# Substitutions in an antibody Fv against papaya calmodulin-like protein 39

The target was calmodulin-like protein 39 from Carica papaya.

Target sequence: MPHMVGKKAPSPPKRPTEEDIKAALMKFDSNGDHRLSKEELKKAFSNLGALVPGFRSWRGMKLADDDGDGFVDENELPKLIKYVSSLGYAIKA

Starting Fv, numbered sequentially along each chain: VH: QVQLKQSGPGLVQPSQSLSITCTVSGFSLTNNAVHWVRQSPGKGLEWLGLIYDKGKSVYSPAFISRLSISEDNSKSQVFFKMNSLQADDTAIYFCAREIPLRSYFGMDYWGQGTSVTVSS VL: DIVMTQSQKFMSTTVGDRVSITCKASQNVLDLVAWYQQKPGQSPKLLIYSASNRNTGVPDRFTGSGSGTDFTLTISNMQSEDLADYFCQQDLEPPSSTFGGGTKLEIK

Co-folded model of the target and the binder:
Amino acid sequence: MPHMVGKKAPSPPKRPTEEDIKAALMKFDSNGDHRLSKEELKKAFSNLGALVPGFRSWRGMKLADDDGDGFVDENELPKLIKYVSSLGYAIKA
Amino acid sequence: QVQLKQSGPGLVQPSQSLSITCTVSGFSLTNNAVHWVRQSPGKGLEWLGLIYDKGKSVYSPAFISRLSISEDNSKSQVFFKMNSLQADDTAIYFCAREIPLRSYFGMDYWGQGTSVTVSS
Amino acid sequence: DIVMTQSQKFMSTTVGDRVSITCKASQNVLDLVAWYQQKPGQSPKLLIYSASNRNTGVPDRFTGSGSGTDFTLTISNMQSEDLADYFCQQDLEPPSSTFGGGTKLEIK
Repeated sequence: MPHMVGKKAPSPPKRPTEEDIKAALMKFDSNGDHRLSKEELKKAFSNLGALVPGFRSWRGMKLADDDGDGFVDENELPKLIKYVSSLGYAIKA
Repeated sequence: QVQLKQSGPGLVQPSQSLSITCTVSGFSLTNNAVHWVRQSPGKGLEWLGLIYDKGKSVYSPAFISRLSISEDNSKSQVFFKMNSLQADDTAIYFCAREIPLRSYFGMDYWGQGTSVTVSS
Repeated sequence: DIVMTQSQKFMSTTVGDRVSITCKASQNVLDLVAWYQQKPGQSPKLLIYSASNRNTGVPDRFTGSGSGTDFTLTISNMQSEDLADYFCQQDLEPPSSTFGGGTKLEIK
């Protein structure tokens, strides 16, 4: 099914910190293994308000899953945080 | 040896549909994404859509109502179809591969282009 | 929508010169900018990805720089084969208005 690209959540008045973004993403580490699967990342983007969470998860995985094992682990997380930060989502405290 | 070869008609009547086939070689559609972009003198380069992740597609909001992108992985082909063409759809249409390097984005190989004229 | 602006549509140059082509994004796009070269009758060719990485086969006289909103493609020691149109593209959000309008290099 085709999906529109480009809609973002409203930009916050100030930028969230990298720790805020990490916390928002890791809420969806449902099995506690300190890494995010493609499906967990999709849920995280859905919670952030992404119009097409599957597409965002796919791009996020491409950006951050350096070894291609299907997970973003703690060593890869900084790249993912940078990508999420660039998209301008509002992050709750 | 990465190639994207395009086929399709060069002349389309108003209100008709445009169909372009992009046949790829040197890489797998299973593991790679393909963009569609057009170029016209009045509007320059415009991104139209993307097929990714085993046949999923996303479209520019300006084109979503009349654009369909699909693939046949067994034939290494991507299909572009746009309906209801008008004169301002006259352009060169390209398919292009998303650079396969993890951590990076960009369109590293492009098809030769399909020049489409919508006659009035 | 993210608008990519190349303020100079034409630039006159001479072989051997240093040429800088600028591109400004309407919002922060980090380093997610690509540069393309296009010669008449040809498809665009990727020169630079992620602001500063040269694509395979691109001569080292092509240098990309910038981050955030201001990006520059620099050609040192300009060659005659470098006469072409040059386009920037933001890679953060692919939808409409993702490409700059282009800068055409011409011989003086």

All structures and outcomes here were predicted by computer, and none was measured.

## Heavy alanine 33 to tryptophan, light leucine 92 to phenylalanine

Heavy Ala33, in CDR-H1, lay against target Trp58, and light Leu92, in CDR-L3, against target Tyr83, Ser86 and Leu87. With both enlarged, the variant ranked far worse than the starting design. No reliable pose emerged, perhaps because one or both rings lacked room.

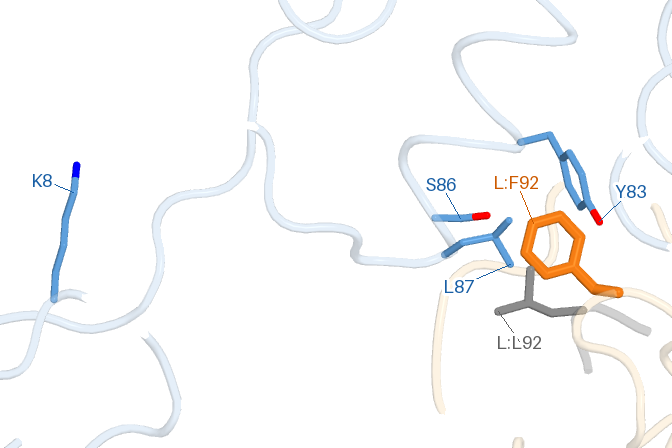
Light leucine 92 to phenylalanine near target Tyr83, Ser86 and Leu87, with the old side chain gray, the new one orange and target residues blue. The close-ups each come from a single predicted structure, whose polar contacts are dashed; the text follows the consensus of the predictions, so the two can differ.

## Heavy serine 57 to threonine, heavy tyrosine 59 to phenylalanine

Neither of these CDR-H2 residues had lasting contact with the target. Computed binding was essentially unchanged, and the starting design remained the current lead. The replacements also stayed clear of the target, which probably explained the tolerance.

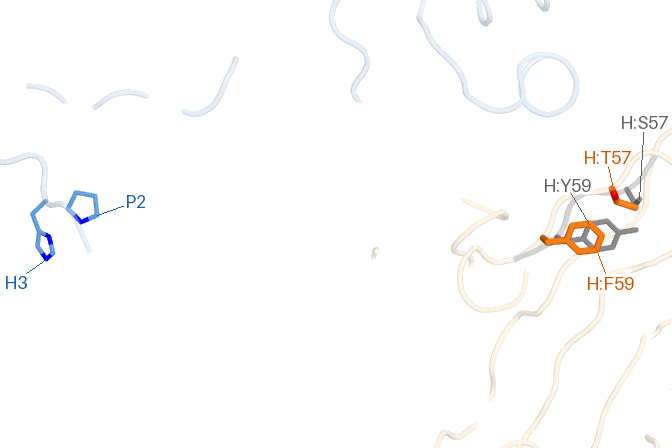
Heavy serine 57 to threonine and tyrosine 59 to phenylalanine, with target Pro2 and His3.

## Heavy tyrosine 52 to leucine, light leucine 30 to glycine

Heavy Tyr52, in CDR-H2, rested on target Phe55 and Trp58, while light Leu30, in CDR-L1, met target Lys82 and Ser86. Shrinking both was expected to reduce affinity. The pose shifted, heavy Leu52 kept only target Trp58, and light Gly30 lost contact. Lost packing at either site could have been responsible.

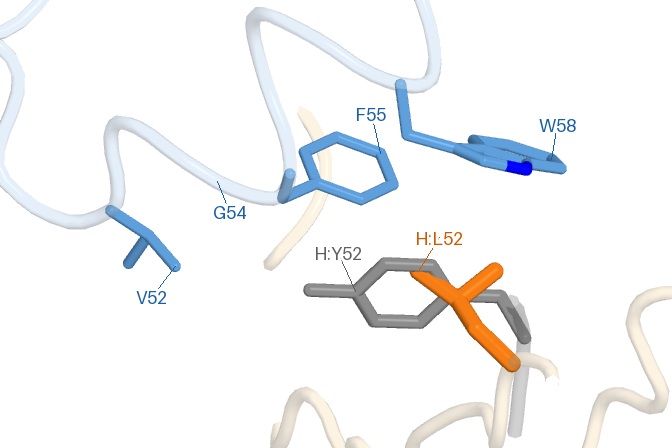
Heavy tyrosine 52 to leucine beside target Phe55 and Trp58.

## Heavy serine 103 to tyrosine, light glutamate 93 to tyrosine

Heavy Ser103, in CDR-H3, hydrogen-bonded to the backbone of target Lys62 and Leu63, and to target Asp66 and Lys79. Light Glu93, in CDR-L3, formed a salt bridge with target Arg56. The double tyrosine variant ranked worse. In a shifted pose, heavy Tyr103 lay against target Lys79 and Lys82, and light Tyr93 grazed target Leu51. Packing apparently did not compensate for the lost polar bonds.

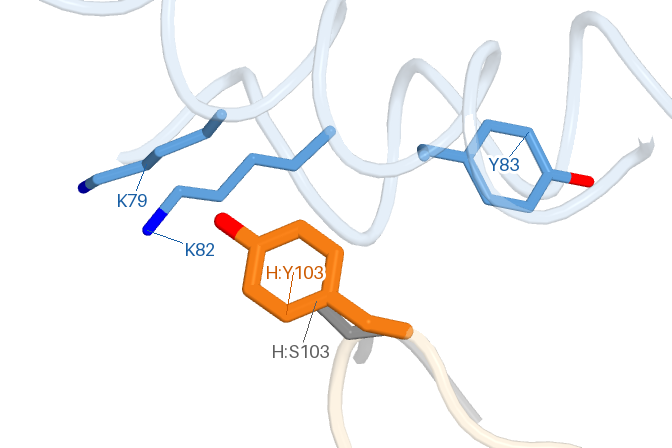
Heavy serine 103 to tyrosine near target Lys79, Lys82 and Tyr83, with the old binder laid onto the new pose.

## Heavy glutamate 98 to arginine, heavy leucine 101 to isoleucine

Within CDR-H3, heavy Glu98 formed salt bridges with target Arg59 and Lys62, whereas heavy Leu101 only brushed that lysine. Computed binding fell steeply, and no dependable pose was found. The charge reversal was the likelier cause, since it put a positive side chain where the target was already positive.

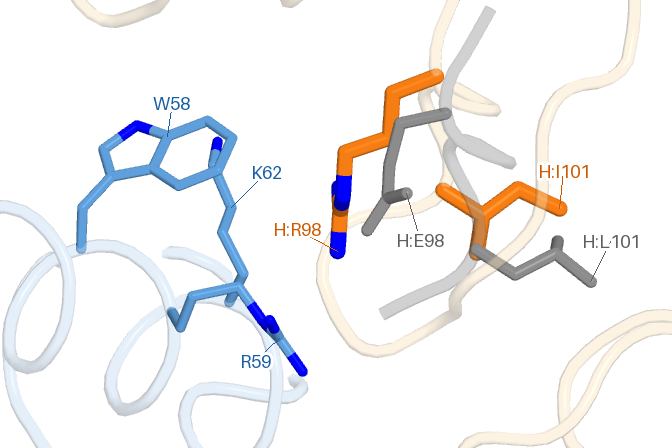
Heavy glutamate 98 to arginine and leucine 101 to isoleucine, with target Trp58, Arg59 and Lys62.

## Heavy serine 57 to threonine, heavy phenylalanine 105 to isoleucine

Heavy Ser57 made no regular contact, but heavy Phe105, in CDR-H3, covered target Arg59, Lys62 and Leu63. This variant ranked level with the current lead. Heavy Thr57 remained free, and heavy Ile105 just reached target Arg59. A new salt bridge from light Asp91 to that arginine may have offset the lost packing.

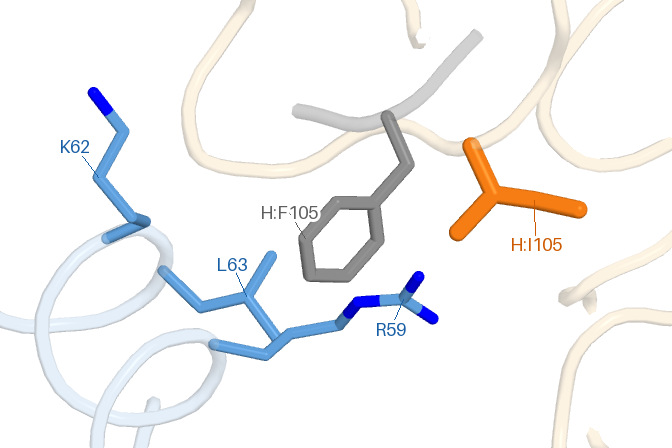
Heavy phenylalanine 105 to isoleucine beside target Arg59, Lys62 and Leu63.

## Heavy serine 57 to alanine, heavy phenylalanine 105 to leucine

The same heavy positions were changed, the free Ser57 and the well-packed Phe105. Predicted affinity again held steady, so neither substitution was kept. Heavy Ala57 stayed out of contact, and heavy Leu105 preserved the packing on target Arg59, Lys62 and Leu63, suggesting that an aromatic ring was dispensable in this setting.

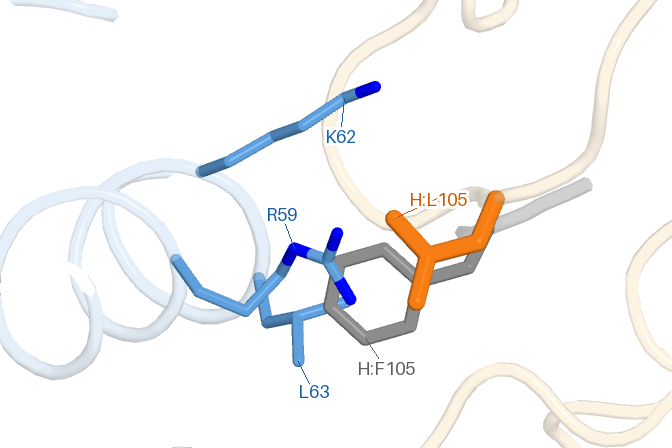
Heavy phenylalanine 105 to leucine beside target Arg59, Lys62 and Leu63.

## Heavy leucine 50 to valine, heavy leucine 101 to threonine

Heavy Leu50, in CDR-H2, sat against target Phe55, and heavy Leu101 skimmed target Lys62. Together the substitutions were expected to enhance affinity, and the variant became the current lead. Both replacements kept their partners, so the contacts did not explain the gain. Valine may have fitted the ring more comfortably, or threonine may have suited a lightly engaged position.

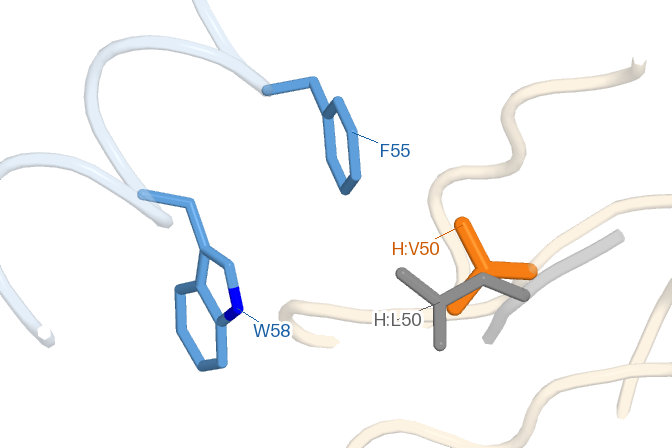
Heavy leucine 50 to valine next to target Phe55 and Trp58.

## Heavy serine 103 to valine, light glutamine 27 to leucine

In the new lead, heavy Ser103 bonded to target Asp66 and the backbone of target Lys62. Light Gln27, in CDR-L1, lightly touched target Ser86. Making both nonpolar sent computed binding sharply down. The pose moved, heavy Val103 merely grazed target Leu63, and light Leu27 lost contact. Valine's inability to donate a side-chain hydrogen bond probably contributed.

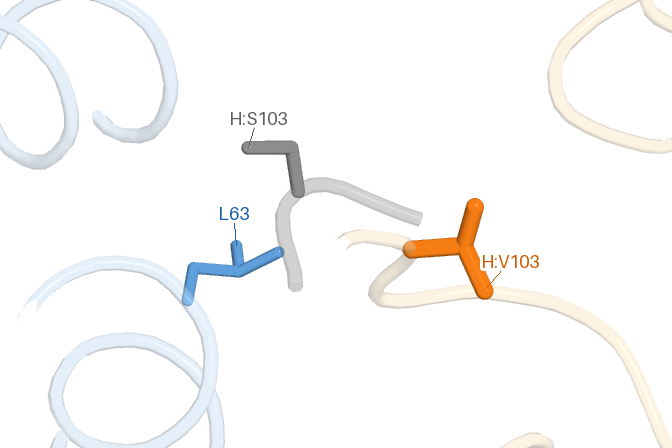
Heavy serine 103 to valine near target Leu63, with the old binder laid onto the new pose.

## Heavy tyrosine 104 to phenylalanine, heavy phenylalanine 105 to leucine

The backbone of heavy Tyr104 hydrogen-bonded to target Lys62, next to the packing of heavy Phe105 on target Arg59, Lys62 and Leu63. The variant ranked far worse. Heavy Phe104 lost contact, heavy Leu105 retained only target Arg59, and heavy Ser103 released target Asp66. Because leucine had been tolerated in the earlier lead, removing the tyrosine hydroxyl, alone or in this combination, may have unsettled the loop.

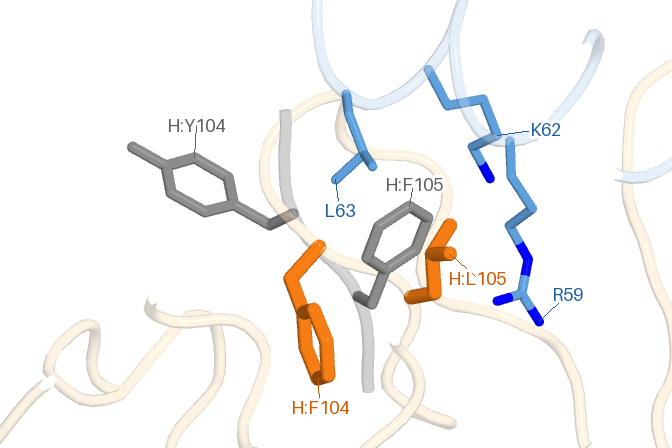
Heavy tyrosine 104 to phenylalanine and phenylalanine 105 to leucine, with target Arg59, Lys62 and Leu63.

## Heavy valine 50 to leucine, heavy isoleucine 99 to leucine

Heavy Val50 contacted target Phe55, and the backbone of heavy Ile99, in CDR-H3, bonded to target Lys62. Computed binding went down. The restored heavy Leu50 still met the phenylalanine, but the pose shifted and heavy Leu99, Tyr104 and Phe105 all let go of the lysine. Isoleucine's branching near the backbone may have helped shape the loop, although the reversion could also have mattered.

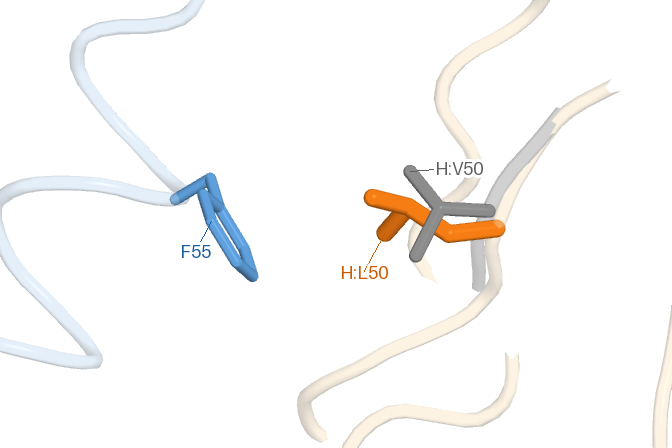
Heavy valine 50 to leucine beside target Phe55, with the old binder laid onto the new pose.

## Heavy phenylalanine 105 to isoleucine, light leucine 30 to glycine

Heavy Phe105 lay across target Arg59, Lys62 and Leu63, and light Leu30 across target Lys82 and Ser86. This pair was expected to reduce affinity. Only faint contacts remained, from heavy Ile105 to target Arg59 and from light Gly30 to target Ser86. The isoleucine had been tolerated in the earlier lead, so suspicion fell mainly on the glycine.

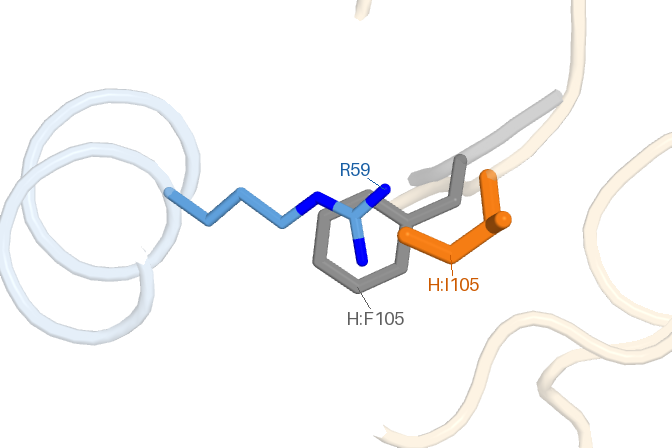
Heavy phenylalanine 105 to isoleucine near target Arg59, with the old binder laid onto the new pose.

## Heavy arginine 102 to glutamate, light glutamate 93 to leucine

Heavy Arg102, in CDR-H3, leaned on target Gly68, in a loop containing Asp65, Asp66 and Asp67. Light Glu93 made only glancing contact with target Arg56 and Leu87 in this lead. Predicted affinity dropped greatly. Light Leu93 kept those weak contacts, while heavy Glu102 just reached target Lys62 and Asp65. Repulsion from the acidic loop was a plausible cause.

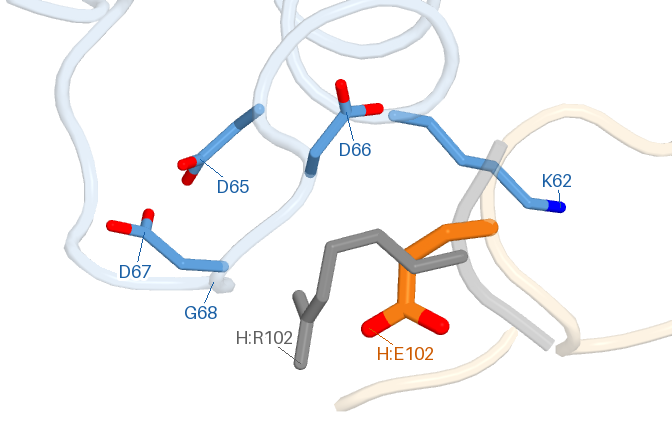
Heavy arginine 102 to glutamate near target Lys62 and the loop from Asp65 to Gly68.

## Heavy threonine 101 to proline, light leucine 30 to valine

Heavy Thr101 brushed target Lys62, and light Leu30 rested on target Lys82 and Ser86. The variant ranked worse. Heavy Pro101 pressed more closely on target Lys62, but heavy Ile99 lost its backbone bond to that residue, and light Val30 kept only target Ser86. Proline may have distorted the loop, or valine may have been too short.

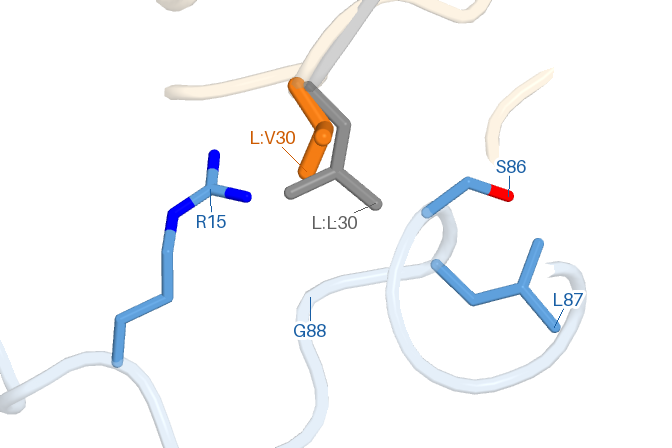
Light leucine 30 to valine near target Ser86 and Leu87, with the old binder laid onto the new pose.

## Heavy valine 50 to threonine, heavy glutamate 98 to proline

Heavy Val50 abutted target Phe55, and heavy Glu98 paired with target Arg59 and Lys62. A large loss of affinity was predicted. The pose changed, heavy Thr50 scarcely met the phenylalanine, and heavy Pro98 had no steady partner. Both variants lacking this glutamate had fared very poorly, which pointed to the salt bridges, though neither tested them alone.

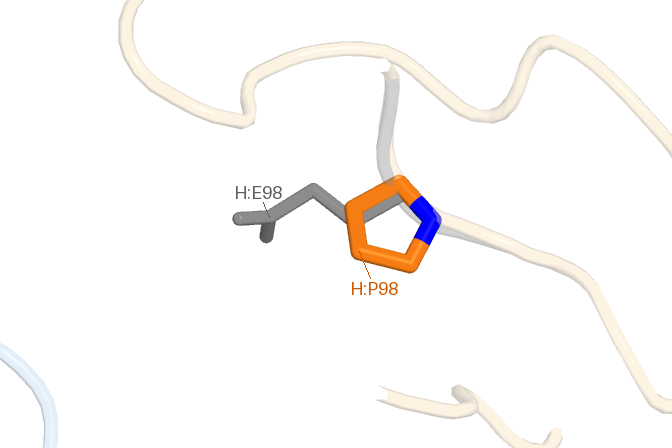
Heavy glutamate 98 to proline, with the old binder laid onto the new pose and no target residue close enough to draw.

## Heavy serine 103 to asparagine, light proline 95 to leucine

Heavy Ser103 bonded to target Asp66 and the backbone of target Lys62, while light Pro95, in CDR-L3, grazed target Arg56. Computed binding went up, making this variant the current lead. Heavy Asn103 kept those bonds and recovered one to the backbone of target Leu63. Light Leu95 only brushed target Val52 and Arg56. The amide seemed well matched to this helix end, though the leucine may have shared in the gain.

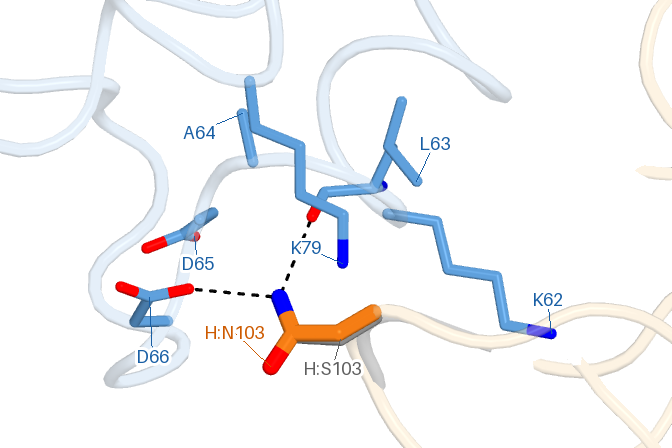
Heavy serine 103 to asparagine among target Lys62, Leu63, Asp66 and Lys79.

## Heavy asparagine 103 to histidine, light leucine 30 to serine

Heavy Asn103 bonded to target Lys62, Leu63 and Asp66, and light Leu30 still lay on target Lys82 and Ser86. The variant ranked worse than the new lead. Heavy His103 preserved the bonds and added packing on target Asp66. Light Ser30 traded its packing for a hydrogen bond to target Lys82, and light Gln27 lost a bond to the backbone of target Ser86. The light-chain substitution therefore looked the likelier cause.

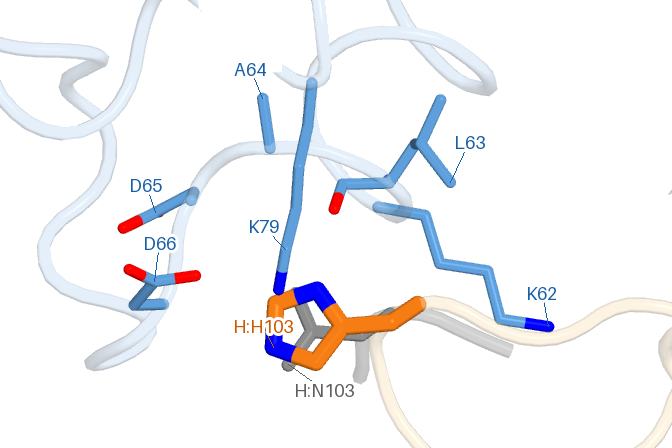
Heavy asparagine 103 to histidine among target Lys62, Leu63 and Asp66.

## Light glutamate 93 to aspartate, light proline 94 to leucine

In CDR-L3 of the current lead, light Glu93 formed a salt bridge with target Arg56, and light Pro94 contacted target Phe55 and Arg59. The substitutions were expected to enhance affinity, and both were kept. Light Asp93 retained the bridge and settled against target Leu87, while light Leu94 kept only target Arg59. The shorter acid may have allowed a closer fit, but its effect was not separated from the leucine's.

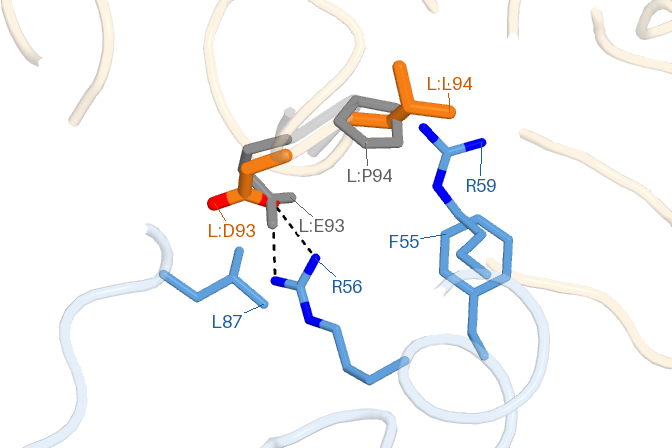
Light glutamate 93 to aspartate and proline 94 to leucine, with target Phe55, Arg56, Arg59 and Leu87.

## The final design and the target's preferences

That variant was the best overall, ranking far better than the starting design, with a confidently predicted interface. It carried the substitutions to heavy Val50, Thr101 and Asn103 and light Asp93, Leu94 and Leu95.

Final sequence: VH: QVQLKQSGPGLVQPSQSLSITCTVSGFSLTNNAVHWVRQSPGKGLEWLGVIYDKGKSVYSPAFISRLSISEDNSKSQVFFKMNSLQADDTAIYFCAREIPTRNYFGMDYWGQGTSVTVSS VL: DIVMTQSQKFMSTTVGDRVSITCKASQNVLDLVAWYQQKPGQSPKLLIYSASNRNTGVPDRFTGSGSGTDFTLTISNMQSEDLADYFCQQDLDLLSSTFGGGTKLEIK

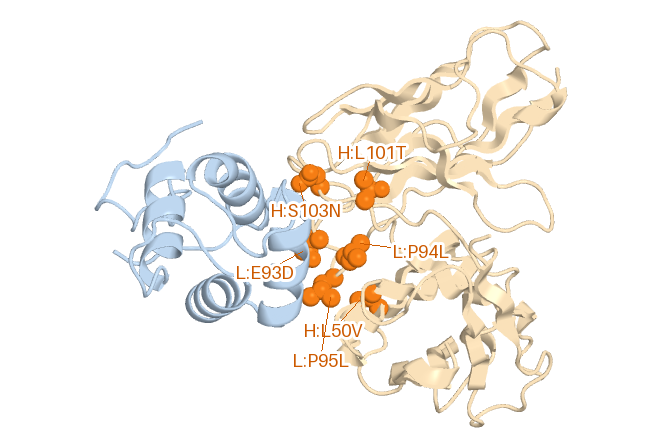
The final complex, with the target pale blue, the binder pale orange and side chains that differ from the start as orange spheres.

Since substitutions came in pairs, preferences at single positions remained inferences. The predictions favored complementary charges: heavy Glu98 against target Arg59 and Lys62, light Asp93 against target Arg56, and heavy Arg102 beside the acidic loop. Heavy Asp53 also paired with target Lys38, though it was never varied.

They also favored a CDR-H3 that bonded to target Lys62 through the backbone of heavy Ile99, Asn103 and Tyr104, with a compact polar side chain at heavy 103 reaching target Asp66. Packing completed the interface, with heavy Val50 and Tyr52 at the target's Phe55 and Trp58 patch, heavy Phe105 on target Arg59, Lys62 and Leu63, and light Leu30 and Leu92 along the target helix from Lys82 to Leu87.

The predictions argued against reversing the charge at heavy 98 or 102, placing tyrosine or valine at heavy 103, shortening light Leu30, and enlarging heavy Ala33 and light Leu92 together. Even conservative substitutions at heavy 99 and 104 accompanied predicted losses, so the safer course was to preserve the CDR-H3 residues holding target Lys62.